Student: The site centres on a helix-borne tyrosine in a HECT domain-containing protein from Dreissena polymorpha, and the binder is a nanobody.

The target is: MIILKAVFSENGSNRQTLEKDVYAIFVKYVREVASGRRGSVSLGHILQFATGTDEEPMLGFSIHPSIEFVEVQANSSFIPTANTCINCMKLPRPSLEVKLPADTELFSLYDYAFMNSFYGLI

The starting nanobody is: QVQLVESGGGLVQAGGSLRLSCTASGRTIDDDDLAWFRQAPGKEREFLATVKASTGRTYYMDSVKGRFTISRDKGKNTVYLQMDSLKPEDTAVYYCTALDLSGPPKFYWGQGTQVTVSS

Folding the sequences together gives this model.
Amino acid sequence: MIILKAVFSENGSNRQTLEKDVYAIFVKYVREVASGRRGSVSLGHILQFATGTDEEPMLGFSIHPSIEFVEVQANSSFIPTANTCINCMKLPRPSLEVKLPADTELFSLYDYAFMNSFYGLI
Amino acid sequence: QVQLVESGGGLVQAGGSLRLSCTASGRTIDDDDLAWFRQAPGKEREFLATVKASTGRTYYMDSVKGRFTISRDKGKNTVYLQMDSLKPEDTAVYYCTALDLSGPPKFYWGQGTQVTVSS
Repeated sequence: MIILKAVFSENGSNRQTLEKDVYAIFVKYVREVASGRRGSVSLGHILQFATGTDEEPMLGFSIHPSIEFVEVQANSSFIPTANTCINCMKLPRPSLEVKLPADTELFSLYDYAFMNSFYGLI
Repeated sequence: QVQLVESGGGLVQAGGSLRLSCTASGRTIDDDDLAWFRQAPGKEREFLATVKASTGRTYYMDSVKGRFTISRDKGKNTVYLQMDSLKPEDTAVYYCTALDLSGPPKFYWGQGTQVTVSS
């Protein structure tokens, strides 16, 4: 389905619970993209955001693409970021101070992030 | 405190044009990625258009591509949305945003301006 592997905190941790909450919404978003329901956003955009390429290389990735979770700070937002040198997408998770917004608000931020993955491209 | 204030909204006939402005105070947005979103009643918030600070490149969602143009004036700390060939389905509250990526990502949002397109 999606080749990005989520890296969770330790089983039973409060961090993992928060990570799984946002990951479930991300998976829902990816299903919407795969079905064509997110308009202009494609699976290729998501892969390009995380890795810098819009399709898997013939020989695969030397560093397997991954999702890392980052705590959202009180003064920051839920917009994803990436380190394409290591094929890592950083997905903000809620904190005690900053709760997860509605799914549809997250989806609009994801549309913005993934359509604008030109941070690493010309 | 950082504030983004939108203006230029209003009532316009289908096929018409409007230019929205958004002026920041409390910080310069010269180095921010800038964007416009909208939300129609009963609908989810929709990303529309963005301009990247470092390259000046623009990106548009298909719903507005070819009709809307985002631009900026660094001298006035202002971002614009030129909206042409307006349709009734463009009726919404329009929000400007500035994204500060110098540290953890921080979105600044405007309060919104109403655009109403009559048939």

How does it meet that tyrosine?

Tutor: Numbering each chain sequentially, without an antibody scheme, the target's Tyr112 lies against the binder's Ala35, Phe37, Phe47, Thr50, Leu99 and Phe107. All structures and outcomes here are computed, and none is confirmed by experiment.

Student: The first substitution is threonine 50 to serine, in CDR2. The threonine hydrogen-bonds to the target's Tyr112 and packs against it and Asn116.

Tutor: This ranks better and becomes the working design. Ser50 keeps only the Tyr112 packing, while the binder's Phe47 gains the target's Met115 and its Pro105 leaves Thr81. Shedding a methyl group may let the surfaces settle more comfortably.

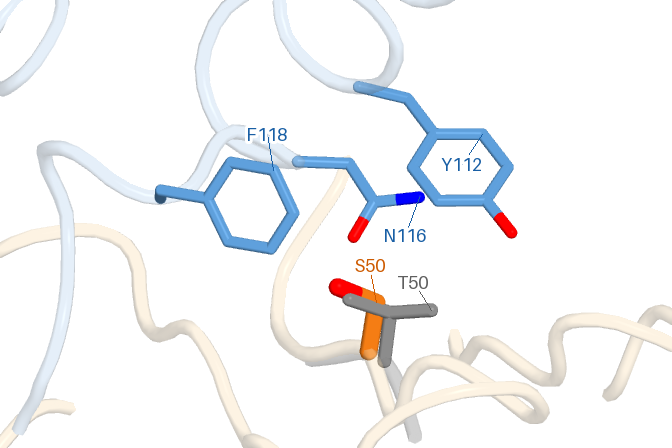
Threonine 50 to serine near Tyr112, Asn116 and Phe118, with the old side chain gray, the new one orange and target residues blue. Only one of the repeated predictions is pictured each time, with dashes for its possible hydrogen bonds; only those that persist from model to model count as bonds in the text.

Student: What about aspartate 33 to asparagine in CDR1, with leucine 99 to proline in CDR3? Asp33 only grazes the target's Tyr112, while Leu99 packs against Ile79 and Tyr112.

Tutor: That design ranks far worse. Asn33 adds a backbone hydrogen bond to Tyr112 and contact with Asn116, but Pro99 loses Ile79, and framework contacts rearrange. Proline may distort CDR3, though either substitution could be responsible.

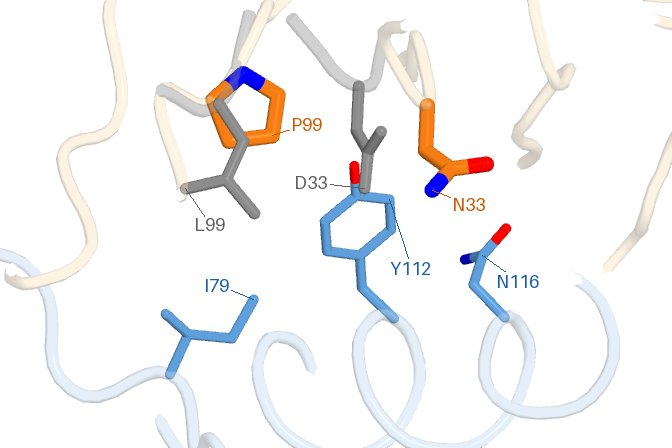
Aspartate 33 to asparagine and leucine 99 to proline, with the target's Ile79, Tyr112 and Asn116.

Student: And aspartate 33 to threonine alone, from that same marginal contact?

Tutor: Far worse too. Threonine hardly reaches Tyr112 either, while the binder's Ser50 loses Tyr112 and its Phe107 loses Ser77. The aspartate may help shape the binding loops indirectly.

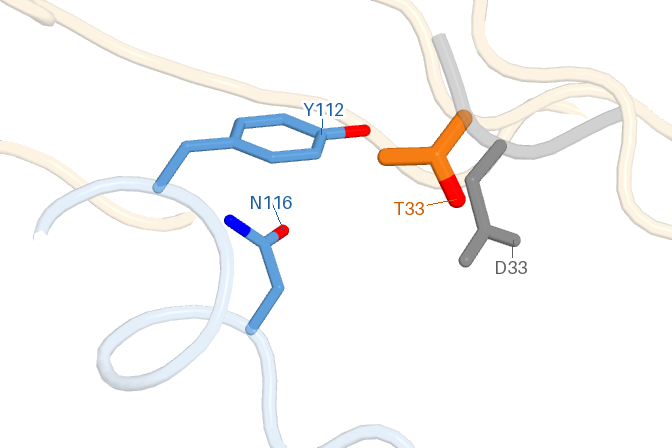
Aspartate 33 to threonine, beside the target's Tyr112 and Asn116.

Student: Next come tyrosine 59 to leucine in CDR2 and leucine 99 to isoleucine. Tyr59 rests on the target's Met115 and Asn116, and Leu99 on Ile79 and Tyr112.

Tutor: The pair ranks worse. Leu59 keeps only Met115 and Ile99 only Tyr112, although the binder's Pro105 regains Thr81. Losing the hydrophobic contact with Ile79 may matter, but the two effects can't be separated.

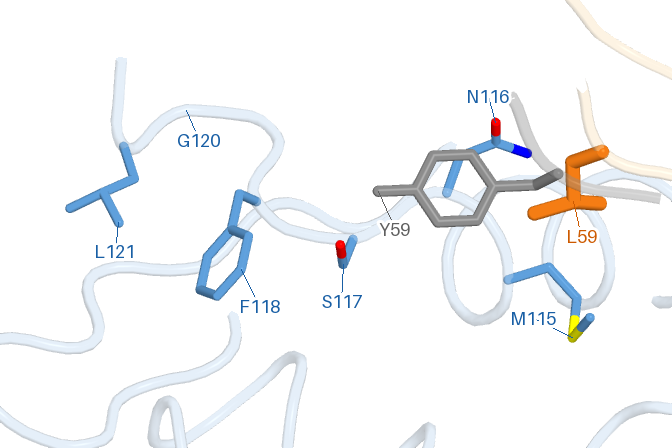
Tyrosine 59 to leucine, with target residues including Met115, Asn116 and Phe118.

Student: Arg57 in CDR2 just brushes the target's Phe118. What does arginine 57 to phenylalanine do?

Tutor: The ranking hardly moves, so arginine stays. Phe57 finds no consistent target contact, which suggests a peripheral position.

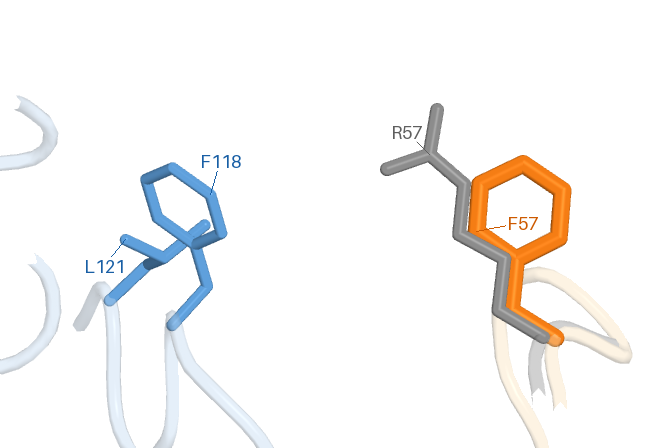
Arginine 57 to phenylalanine, with the target's Phe118 and Leu121.

Student: Ser50 lies against the target's Tyr112. How does serine 50 to arginine fare?

Tutor: It ranks far worse. Arginine packs against Tyr112 and Asn116 and hydrogen-bonds to Asn116, including its backbone. However, the binder's Phe47 loses Asp111 and Met115, and its Tyr59 loses Asn116. The long side chain probably pushes its neighbours off the target.

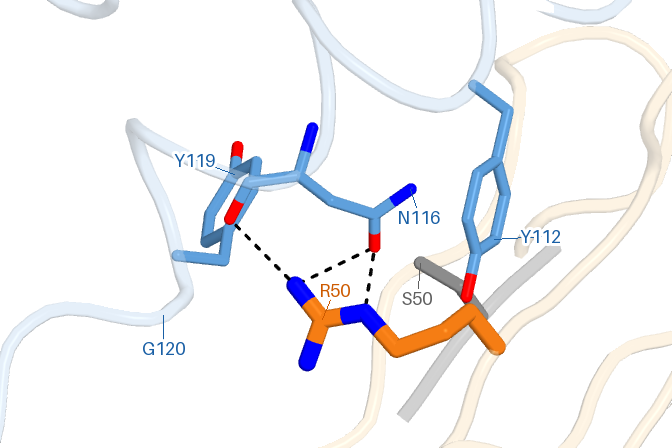
Serine 50 to arginine, with the target's Tyr112, Asn116, Tyr119 and Gly120.

Student: Now lysine 52 to serine in CDR2, with phenylalanine 107 to leucine in CDR3. Lys52 skims the target's Asn116, and Phe107 packs against Ser77, Ile79, Leu109 and Tyr112.

Tutor: Together they rank better, and both enter the working design. Ser52 has no stable contact, and Leu107 trades the ring's packing for a backbone hydrogen bond to Ser77. A smaller side chain may let CDR3 sit closer to that target loop, but this design alone can't assign credit.

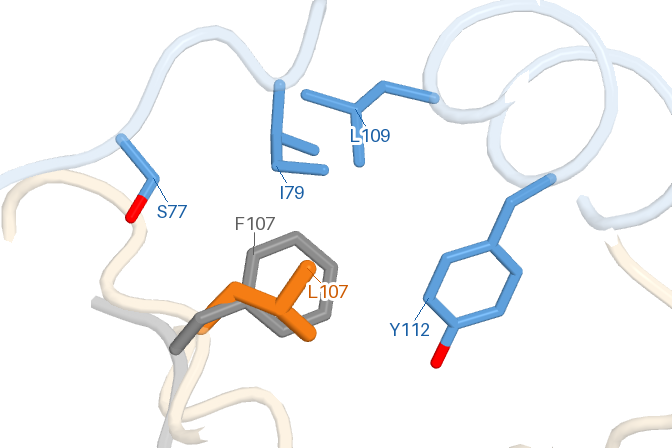
Phenylalanine 107 to leucine, with the target's Ser77, Ile79, Leu109 and Tyr112.

Student: Pro105 in CDR3 forms a backbone-to-backbone hydrogen bond with the target's Ser77 and touches Ile79 and Thr81. What about proline 105 to leucine?

Tutor: The design ranks far worse, and the pose shifts. Leu105 retains a backbone hydrogen bond to Ser77 but loses the packing. The binder's Leu99 also leaves Tyr112, and its Leu107 loses the Ser77 bond. Proline's rigid ring plausibly holds CDR3 in shape.

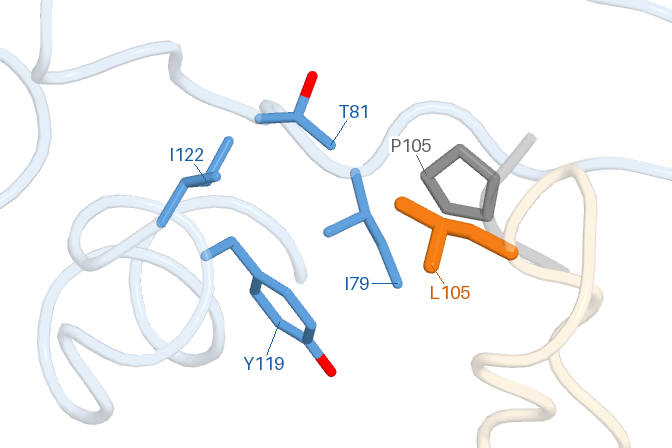
Proline 105 to leucine, with the target's Ile79, Thr81, Tyr119 and Ile122.

Student: In this working design, Ser50 touches the target's Tyr112 and also hydrogen-bonds to Asn116. And serine 50 to glycine?

Tutor: Glycine ranks worse. It holds no steady contact, and the nanobody shifts on the target. With arginine's result, this suggests the position needs a side chain, but a small one.

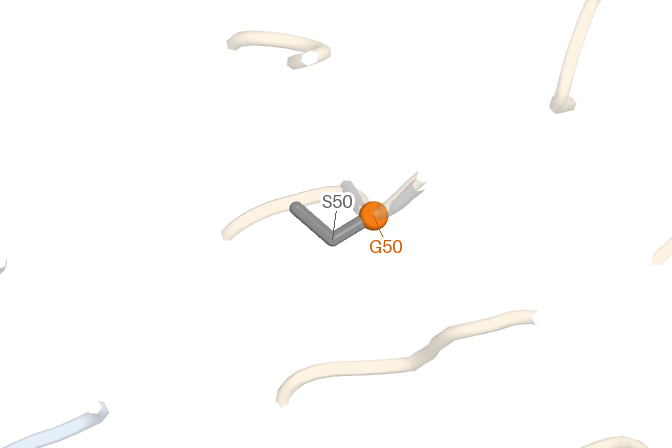
Serine 50 to glycine, with the old binder laid onto the new pose and no target residue close enough to draw.

Student: Take leucine 101 to glutamate with proline 105 to isoleucine, both in CDR3. Leu101 packs against the target's Phe118, and Pro105 meets Ser77, Ile79 and Thr81.

Tutor: The result ranks far worse. Glu101 leaves Phe118 and scarcely reaches Tyr119. Ile105 keeps the Ser77 bond and Thr81 but loses Ile79, and the binder's Leu99 again leaves Tyr112. A charge beside an aromatic patch and the missing proline could each contribute.

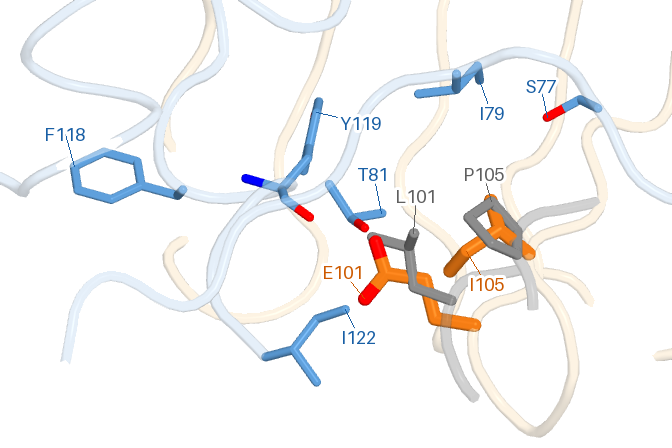
Proline 105 to isoleucine and leucine 101 to glutamate, with target residues including Ser77, Ile79, Thr81 and Phe118.

Student: What of alanine 35 to phenylalanine in CDR1, with leucine 107 to threonine? Ala35 sits against the target's Tyr112, and Leu107's backbone bonds to Ser77.

Tutor: This ranks far worse, with the nanobody in a different pose. Phe35 lands on the target's Asn83, Cys85 and Leu121, and Thr107 only grazes Leu121. There may be no room for a ring against Tyr112, though the threonine could also contribute.

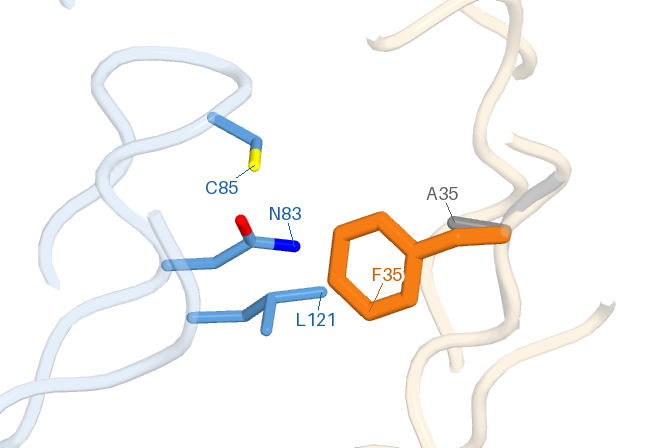
Alanine 35 to phenylalanine, with the old binder laid onto the new pose, beside the target's Asn83, Cys85 and Leu121.

Student: Suppose only leucine 107 to phenylalanine, replacing that same Ser77-bonded residue with the original.

Tutor: The reversal ranks far worse. The ring recovers its packing against the target's Ser77, Ile79, Leu109 and Tyr112, but the backbone hydrogen bond disappears. With Ser52 unchanged, this isolates leucine's advantage. Backbone placement seems to count for more here than broad packing.

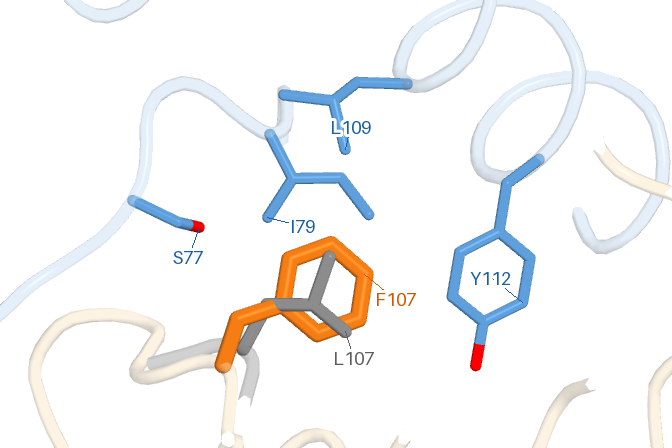
Leucine 107 to phenylalanine, with the target's Ser77, Ile79, Leu109 and Tyr112.

Student: Leu34 in CDR1 has only a glancing contact with the target's Tyr112. How about leucine 34 to isoleucine?

Tutor: It ranks about level, and leucine stays. Isoleucine is just as distant from Tyr112, so the interface probably feels little of the swap.

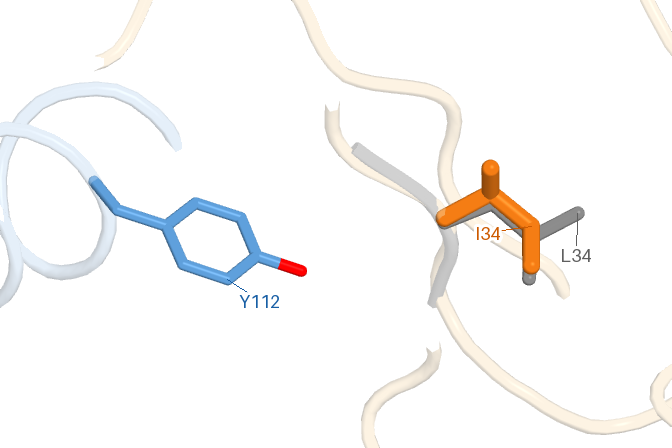
Leucine 34 to isoleucine, with the target's Tyr112.

Student: Then serine 50 to lysine with leucine 107 to isoleucine? Ser50 meets the target's Tyr112 and Asn116, and Leu107 bonds to Ser77.

Tutor: That combination ranks worse. Lys50 hydrogen-bonds to Tyr112's backbone and packs against Tyr112, Met115 and Asn116, and the binder's Arg45 gains a salt bridge with Glu105. Ile107 touches Ser77 and Tyr112 but lacks the backbone bond. That loss or crowding at position 50 may outweigh the additions.

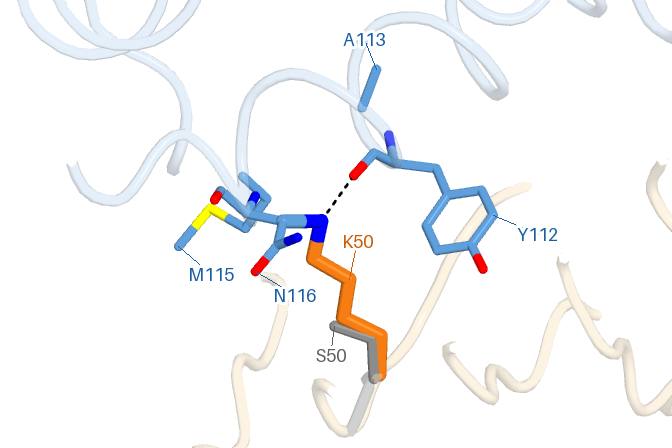
Serine 50 to lysine, with the target's Tyr112, Ala113, Met115 and Asn116.

Student: What happens with proline 105 to lysine, where the proline meets the target's Ser77, Ile79 and Thr81?

Tutor: Lysine ranks far worse. It keeps only a backbone hydrogen bond to Ser77. The binder's Leu107 gains Ile79 but loses its own Ser77 bond, and Leu99 leaves Tyr112. Every replacement for this proline comes with that Leu99 loss, supporting a role in shaping the loop.

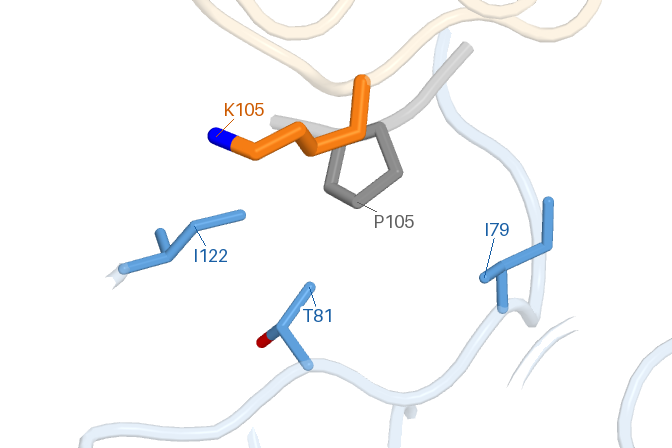
Proline 105 to lysine, with the target's Ile79, Thr81 and Ile122.

Student: And tyrosine 59 to valine? The tyrosine covers the target's Met115 and Asn116.

Tutor: Valine ranks better and joins the working design. It keeps only Met115, while the binder's framework Arg45 now packs against Glu105 and hydrogen-bonds to Ser108. Removing the ring may let the framework settle against the helix. Leucine here ranks worse, but in a design that also alters Leu99.

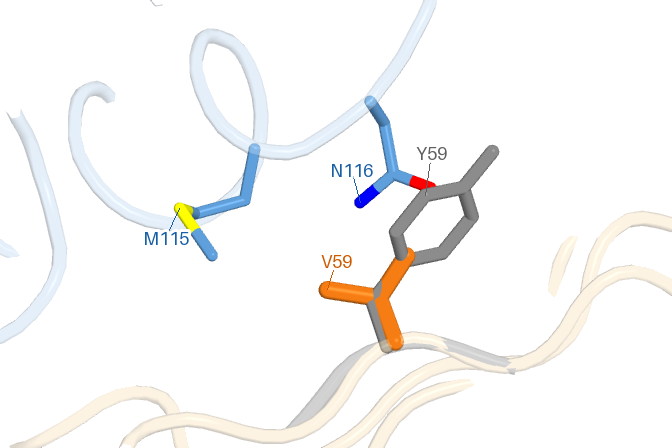
Tyrosine 59 to valine, with the target's Met115 and Asn116.

Student: What about alanine 35 to phenylalanine by itself, where the alanine touches the target's Tyr112?

Tutor: It ranks far worse, and no reliable pose emerges, so there are no new contacts to interpret. The ring is enough to do the damage, presumably by taking space that Tyr112 needs.

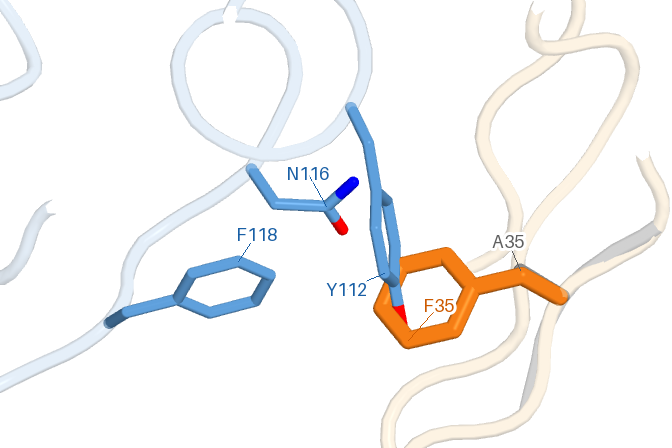
Alanine 35 to phenylalanine, with the variant laid onto the earlier design's pose, beside the target's Tyr112, Asn116 and Phe118.

Student: Val59 rests on the target's Met115. How does valine 59 to lysine compare?

Tutor: The two rank about the same, so valine remains. Lys59 only brushes Met115 and Asn116, and the binder's Arg45 loses its Ser108 bond. Neither that bond nor close Met115 packing seems essential, so the contacts don't fully explain valine's lead over tyrosine.

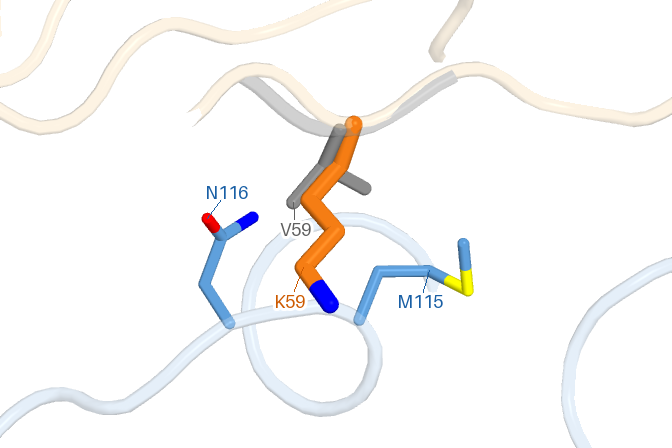
Valine 59 to lysine, with the target's Met115 and Asn116.

Student: Which design comes out best overall?

Tutor: The one carrying threonine 50 to serine, lysine 52 to serine, tyrosine 59 to valine and phenylalanine 107 to leucine. It ranks far better than the start, with a confidently predicted interface.

Its sequence is: QVQLVESGGGLVQAGGSLRLSCTASGRTIDDDDLAWFRQAPGKEREFLASVSASTGRTVYMDSVKGRFTISRDKGKNTVYLQMDSLKPEDTAVYYCTALDLSGPPKLYWGQGTQVTVSS

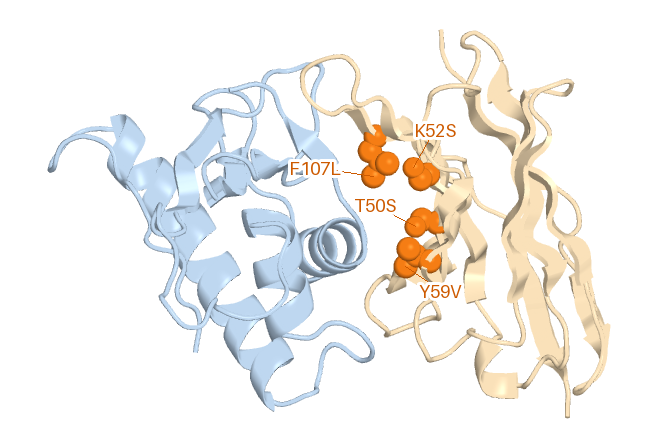
The final complex, with the target pale blue, the binder pale orange and side chains that differ from the start as orange spheres.

Student: So what does this target want from a binder?

Tutor: The predictions favor a close fit around the target's Tyr112, with tiny Ala35, small polar Ser50, and hydrophobic Phe37, Phe47 and Leu99 on the binder. In CDR3 they favor rigid Pro105 and Leu107, both bonding through their backbones to the target's Ser77, with Leu101 against Phe118. Valine or lysine suits binder position 59.

At the edge, the binder's Glu44 forms a salt bridge with Arg38 and its Asp62 hydrogen-bonds to Ser40, though these, like both framework phenylalanines, are never varied.

The predictions argue against replacing the binder's Asp33 or Pro105, against rings at 35 or 107, and against long side chains or glycine at 50. On this target, extra contacts seem to be poor compensation for displacing the residues around them.